The starting design was a 76-residue helical minibinder, aimed at the ATPase component of a bacterial ABC transporter, and it sat with its second and third helices against a helical face of that target. None of the binders here was made or tested, so every structure and outcome is a computed prediction.

Target sequence: MGGYHDARGQQAQSLATKQSKVKSEADVAVTKAETVKRGSNKLSYNLQRELEGLPQRLEELEASLESLQAQVADASFFSQPHDHTQKVLADMAQAEQALEEAFERWEYLEALKNGA

Starting design: SARRARMFARFLRNINPYIRFLQRVIRKAKSPELREAARRLYRILKAYEDDPEILEQYADEILELMEKIEELLAQQ

Structure prediction before any mutation:
Amino acid sequence: MGGYHDARGQQAQSLATKQSKVKSEADVAVTKAETVKRGSNKLSYNLQRELEGLPQRLEELEASLESLQAQVADASFFSQPHDHTQKVLADMAQAEQALEEAFERWEYLEALKNGA
Amino acid sequence: SARRARMFARFLRNINPYIRFLQRVIRKAKSPELREAARRLYRILKAYEDDPEILEQYADEILELMEKIEELLAQQ
């Protein structure tokens, strides 16, 4: 899984430039005092879309890893052809790495959204 | 105590399952307190996963965080 670092987060997607000019007219009580939900609007469109897809991807990676681990745990696993057992072990290692990377990406985007 | 140190050394021999457990807790925690405790412990273990001597220096905090996480999960 080479080239993992996500360049989309690096592009600055013009996030800072055009859109924040939302004209809120005469909202007097709306100050920074109530900032609970402001974090949900910090991400660019592309980053928010990516964050929204990560829970599903994490669930899929966990399910895949669980399935591969179950195959390795089967009592007959080592009776299968070497090419097959090597592929399952390699796929398991790849799924573990992908899961770690997806989790770190999810946490990074969540922190960015919430201002951490 | 020597008993505590033996238990901790045994834990350190294979922390990866616990790291994955913390990832799930962080994703699914309903309370900020649970999430923050799990996040702190996760970061300690990840930062020093190849340095068991350093993890030993954190042993008191690690064990306190594990107990806190367990308690908070039981309340959730």

On the binder's second helix, Q23, I26 and R27 gathered around the target's F103. I26 and R27 also reached target W106, and R27 lay against L58 while forming salt bridges with E59 and E62. On the third helix, Y42 touched F103 and hydrogen-bonded to target E104, while R39, R43 and K46 paired with the target's E100, E104 and E107.

Each design was built from the incumbent, the best binder up to that point, and its changes were kept only if it ranked higher.

The first design was R27F/R39K. R27 had both greasy and charged partners, and R39 paired with target E107. The result was probably a worse binder. It docked differently, with F27 against target P55, L58 and W106 but away from F103, and K39 touching E107 without a salt bridge. The lost charge pairs may have outweighed anything the ring offered.

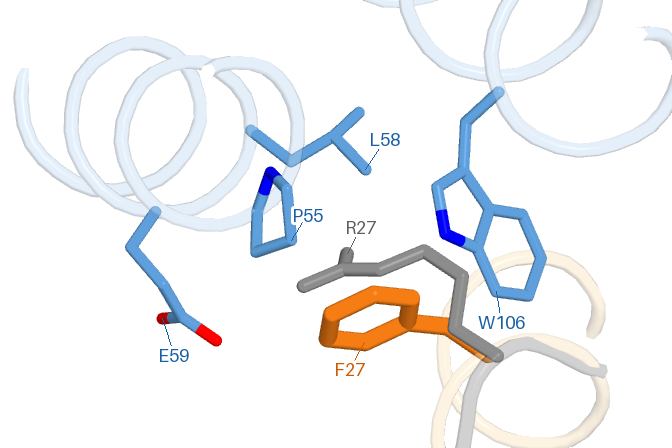
R27F near target P55, L58, E59 and W106, with the old binder overlaid on the new pose; in close-ups the old side chain is gray, the new one orange and target residues blue. These views use one predicted model apiece and draw its polar contacts as dashes; the text counts only contacts that most of the models share.

R43N replaced a third-helix arginine that bridged to target E104 and E107. It yielded a looser binder in the prediction. N43 found no lasting partner, the binder moved, and Y42 lost its hydrogen bond to E104. A short, neutral side chain was presumably a poor substitute between these acids.

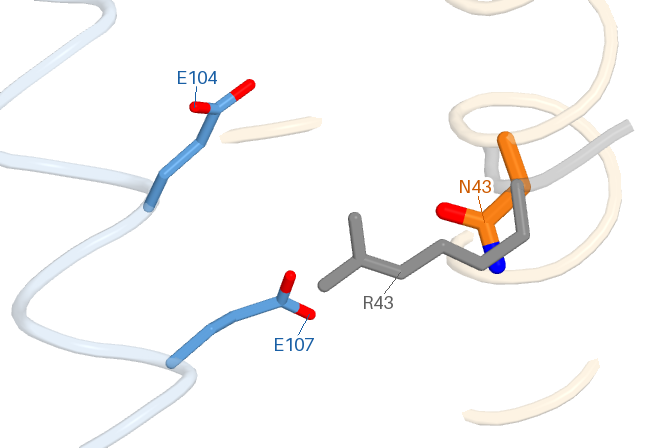
R43N with target E104 and E107.

I26L/K46L changed the isoleucine resting on target F103 and W106, along with the lysine paired with E100. Under these changes, predicted binding was far worse, and the binder could not be placed reliably. Leucine cannot make a salt bridge and branches differently from isoleucine, so either change could have been responsible.

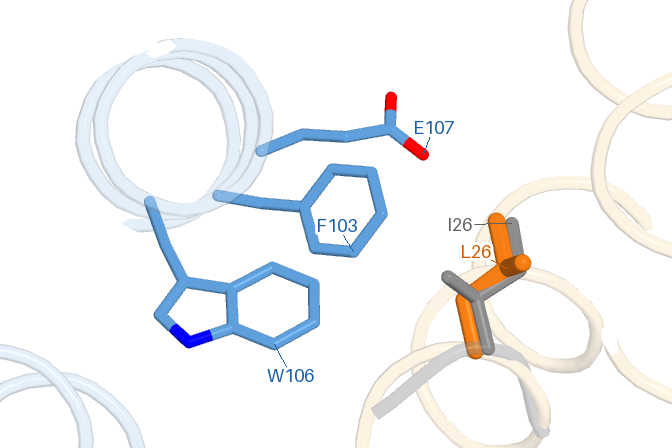
I26L near target F103, W106 and E107, with the variant overlaid on the earlier pose.

R39L/Y42L altered the third helix's links to target E107, F103 and E104. The short version: likely worse binding. In a different docking arrangement, L39 still touched E107 and L42 still touched F103, but the salt bridge and hydrogen bond were gone. Nonpolar contact alone seemed a poor fit for this acidic stretch.

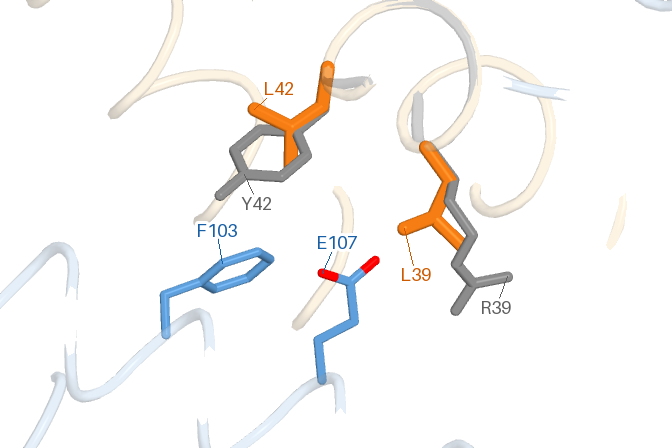
Y42L and R39L near target F103 and E107, with the old binder overlaid on the new pose.

R24Q/R27L/R39K/Y42S spanned both helices. R24 only grazed target E62, whereas R27 and Y42 flanked F103 and R39 paired with E107. This was probably a far worse binder, with no dependable placement. Less positive charge and less bulk around F103 could both have contributed.

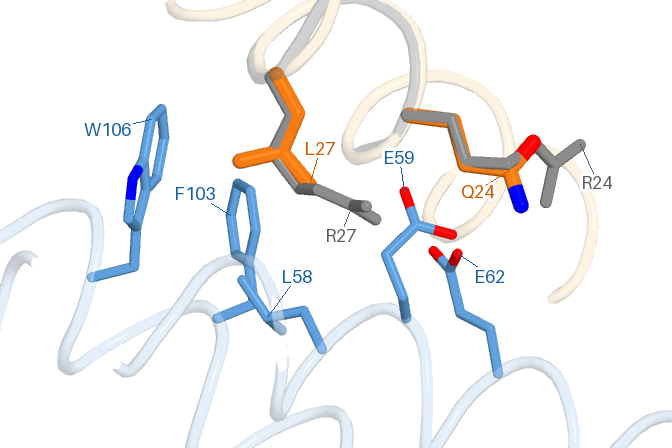
R27L and R24Q near target L58, E59, E62, F103 and W106, with the variant overlaid on the earlier pose.

I26A/R27P/K28Q/K46E replaced two residues touching target F103 and W106, a lysine brushing E59, and the lysine paired with E100. It yielded a far looser predicted binder whose position was uncertain. There were several suspects: alanine removes packing surface, proline disrupts helices, and a glutamate at 46 would be repelled by E100.

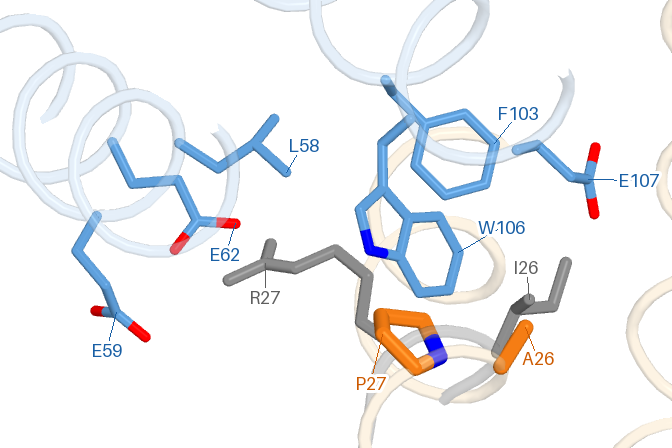
R27P and I26A near target L58, E59, E62, F103, W106 and E107, with the variant overlaid on the earlier pose.

Q23I/R24K/I26Y/R27L rebuilt the second-helix face that met target F103, W106, L58 and the nearby acids. Under this set, predicted binding was far worse, and no trustworthy complex emerged. Tyrosine may have crowded position 26, and leucine could not keep R27's salt bridges, but the individual effects could not be separated.

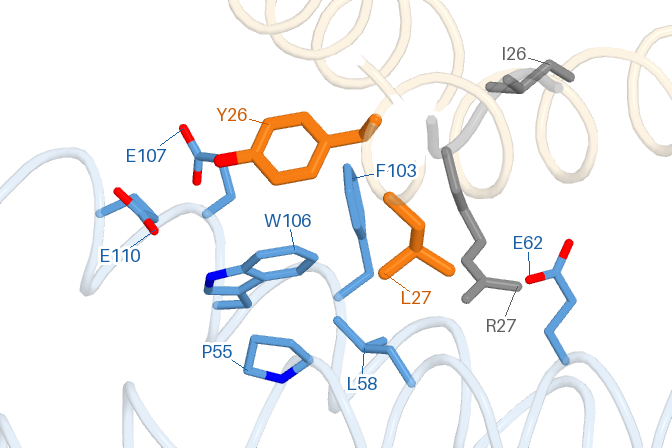
R27L and I26Y with target P55, L58, E62, F103, W106, E107 and E110.

R27M/Y42R changed the arginine spanning the target's greasy patch and its acids, plus the tyrosine touching F103 and E104. In short, binding was likely better, and this became the incumbent. M27 kept target L58, F103 and W106 and added P55, while R42 stayed against F103. As the binder moved, R24 gained a salt bridge to E62 and R43 lost its own to E107. Flexible methionine plausibly suited the patch, and arginine the acidic surroundings, though the two changes shared the credit.

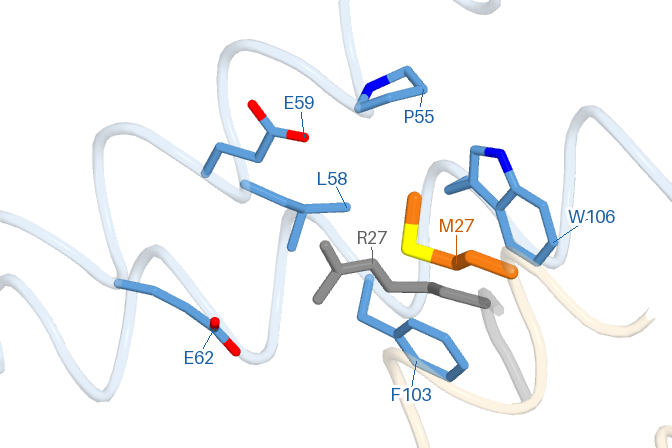
R27M with target P55, L58, E59, E62, F103 and W106.

Next came R20Q/R39I/R42H/K46A. In the incumbent, R20 lay along target L65 and L99, R42 touched F103, and R39 and K46 paired with E107 and E100. The outcome was probably a far worse binder, with no convincing placement. Stripping so much positive charge from a surface facing glutamates was the likely cause.

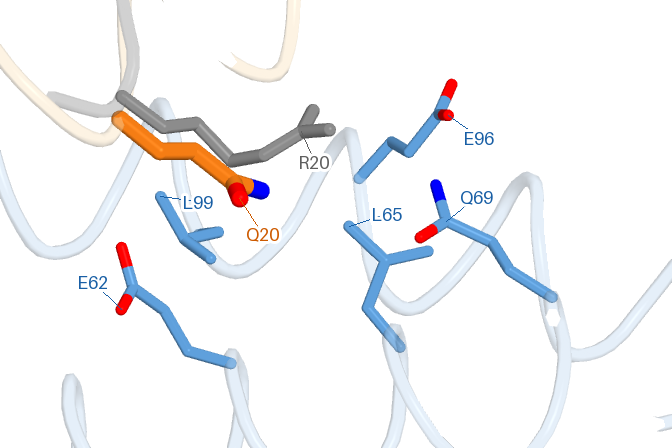
R20Q near target E62, L65, Q69, E96 and L99, with the variant overlaid on the earlier pose.

E49R reversed the charge of a third-helix residue that had no consistent contact with the target. It yielded a tighter predicted binder and became the incumbent. R49 formed a salt bridge with target E100, and K46 switched from E100 to E104. The change apparently extended the binder's basic stripe along the target's acids, and may also have relieved repulsion.

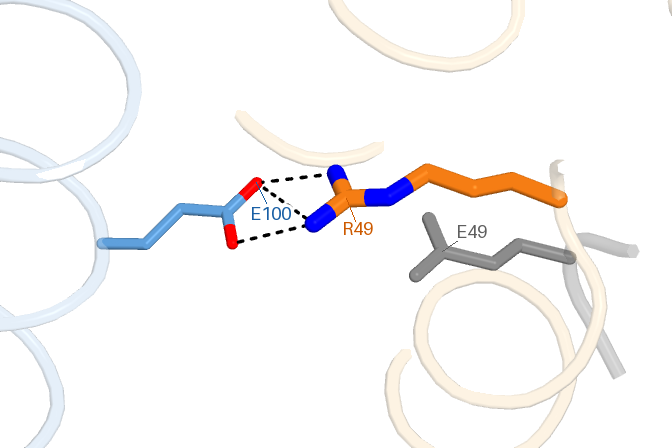
E49R with target E100.

Q23I/R42F changed two residues touching target F103, with R42 by now also bridging to E104. Under this pair, predicted binding was worse. The binder moved, I23 met E100 and F103, F42 met F103 and E104, and K46 regained E100. Both new side chains put nonpolar surface against a glutamate, which probably did not repay the salt bridge lost at 42.

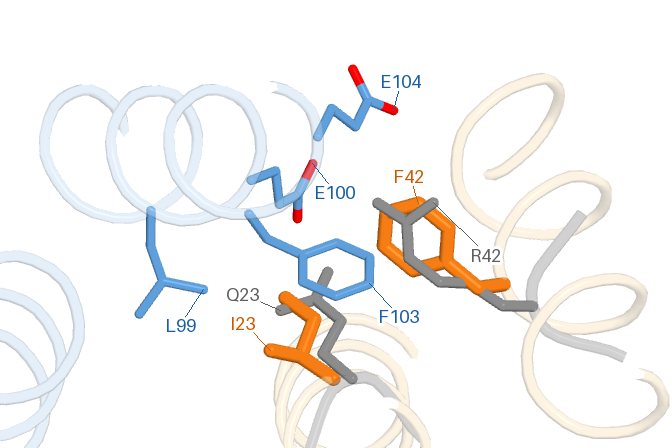
R42F and Q23I with target L99, E100, F103 and E104.

M27I/R39H/K46R/R49A replaced the methionine on the target's greasy patch and the partners of E107, E104 and E100. The short version was likely far worse binding. R46 bridged to both E100 and E104, and R43 regained E107. But I27 missed F103, H39 offered E107 a hydrogen bond in place of a salt bridge, A49 had no partner, and binder N16 lost its hydrogen bond to target E96. Those losses evidently outweighed the new charge pairs.

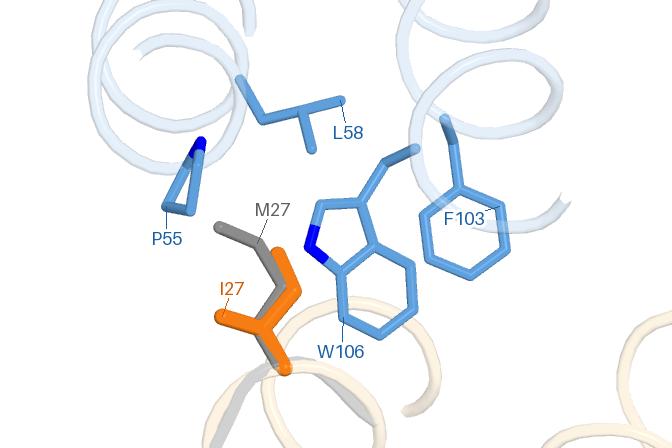
M27I near target P55, L58, F103 and W106, with the old binder overlaid on the new pose.

R42Y restored the original tyrosine in place of the arginine touching target F103 and bridging to E104. This was probably a worse binder. Y42 kept F103 and hydrogen-bonded to E104, but the binder moved and N16 let go of E96. As a lone change, it suggested that arginine's charge was worth more here than an aromatic ring.

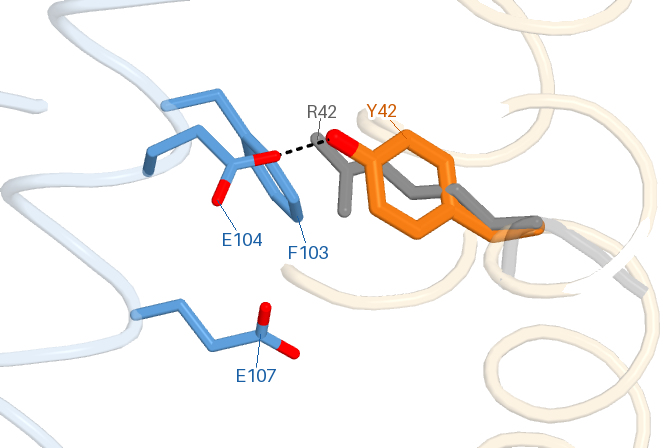
R42Y near target F103, E104 and E107, with the old binder overlaid on the new pose.

R20W/I26L/M27L/R42L changed three residues around target F103, plus R20, which lay along L65 and L99 and now bridged to E96. It yielded a far looser binder in the model. W20 touched the same residues, and L26 and L42 kept F103, but L27 lost it. The salt bridges at 20 and 42 vanished, as did N16's hydrogen bond. Extra greasy surface again seemed no substitute for charge pairing.

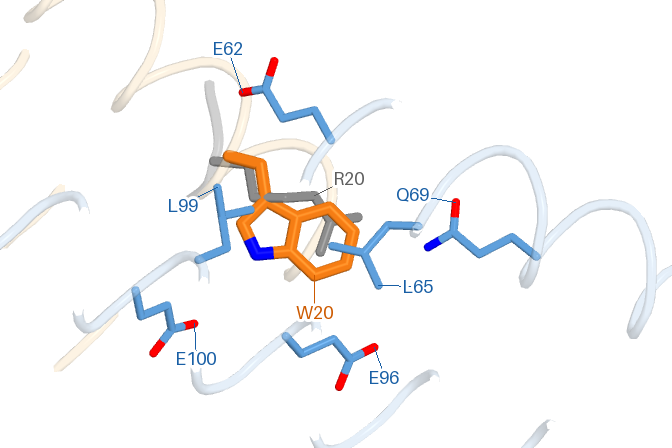
R20W with target E62, L65, Q69, E96, L99 and E100.

In I15P/L22A/R42Y/E64D, only R42 had been a regular contact, meeting target F103 and E104. Under these changes, predicted binding was worse. The binder moved, Y42 kept only F103, and the other three stayed off the interface. Tyrosine at 42 had already lost on its own, so the result said little about its companions.

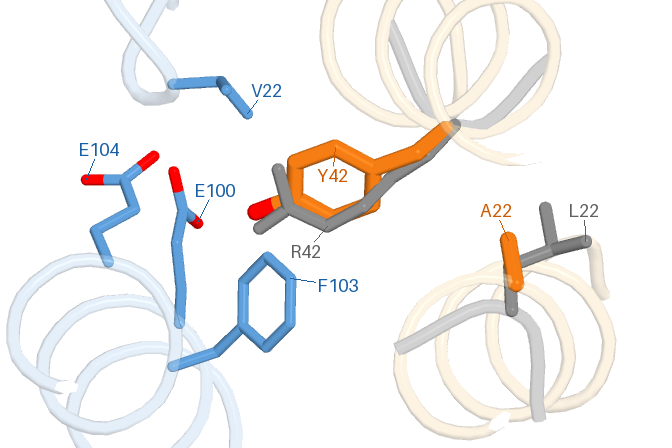
R42Y and L22A with target V22, E100, F103 and E104, with the old binder overlaid on the new pose.

I15V/P32D/Q57E/Q76E changed residues in the second, third and fourth helices and at the binder's tail, none in steady contact with the target. Put briefly, binding was likely better, and the design became the incumbent. The new residues also stayed off the interface, so the contacts did not explain the gain. An effect on the binder's own fold was one possibility.

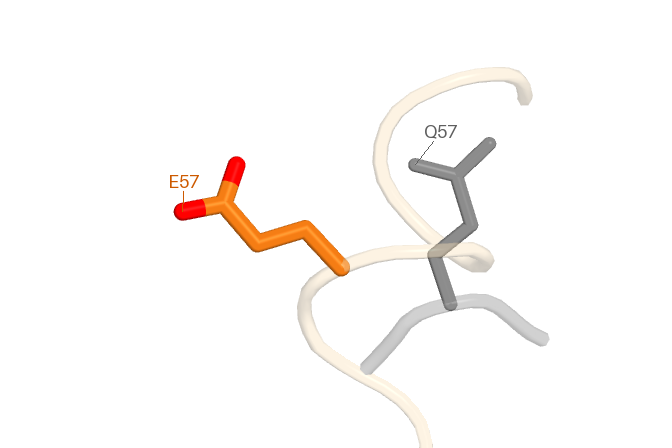
Q57E, with no target residue close enough to be drawn.

R20K swapped one basic residue for another where the binder lay along target L65 and L99 and bridged to E96. It was probably a far worse binder. K20 kept only L99, and the binder moved, although K46 picked up E100. Charge alone was apparently not enough: arginine's longer reach and broad, flat tip seemed necessary to serve both the leucines and the acid.

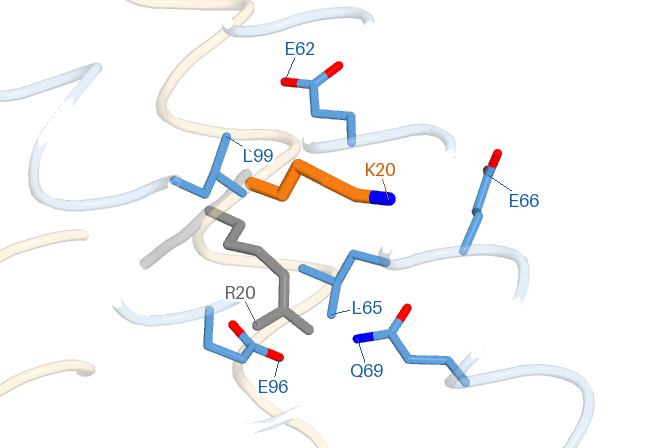
R20K with target E62, L65, E66, Q69, E96 and L99.

I26V trimmed one carbon from the isoleucine against target F103. It yielded a far looser predicted binder. V26 still touched F103, the binder moved, and K46 again picked up E100. The contacts did not account for so large a drop, though the extra carbon may have been needed for a snug fit.

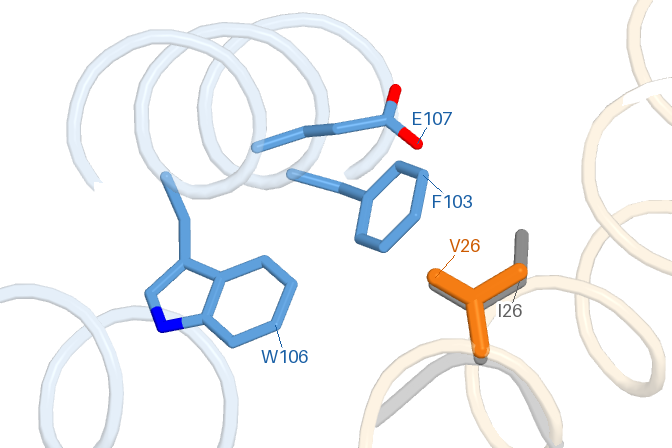
I26V near target F103, W106 and E107, with the old binder overlaid on the new pose.

The best design overall carried I15V/R27M/P32D/Y42R/E49R/Q57E/Q76E. It was predicted to bind far better than the starting design, and its interface was modelled with confidence.

Final design: SARRARMFARFLRNVNPYIRFLQRVIMKAKSDELREAARRLRRILKAYRDDPEILEEYADEILELMEKIEELLAQE

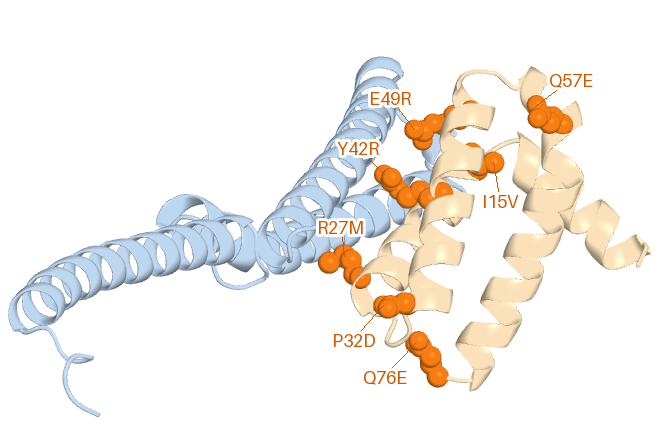
The whole final complex, with the target pale blue, the binder pale orange and the side chains that differ from the start shown as orange spheres.

For this target, the predictions favor a binder that surrounds F103 with closely fitting side chains: Q23, I26, M27 and R42. Position 26 did best as isoleucine, with even valine costly. At 27, methionine reached target L58, F103 and W106 together, whereas phenylalanine, isoleucine and leucine missed F103 wherever a complex could be read, although none was tried alone.

Around that center, the predictions favor long, positively charged side chains. Binder R20 covered target L65 and L99 while pairing with E96, which also took a hydrogen bond from N16, and R24 rested against E62. On the third helix, R39 met E107, R42 and K46 met E104, and R49 met E100. The evidence was clearest for arginine at 20, 42 and 49, each tested by a single change. Arginine also beat asparagine at 43 early on, though it was not among the final contacts.

The predictions argue against trading those charges for greasy or short side chains, leaving an acid at 49 near target E100, or assuming that a similar residue will do, as with lysine at 20 or valine at 26.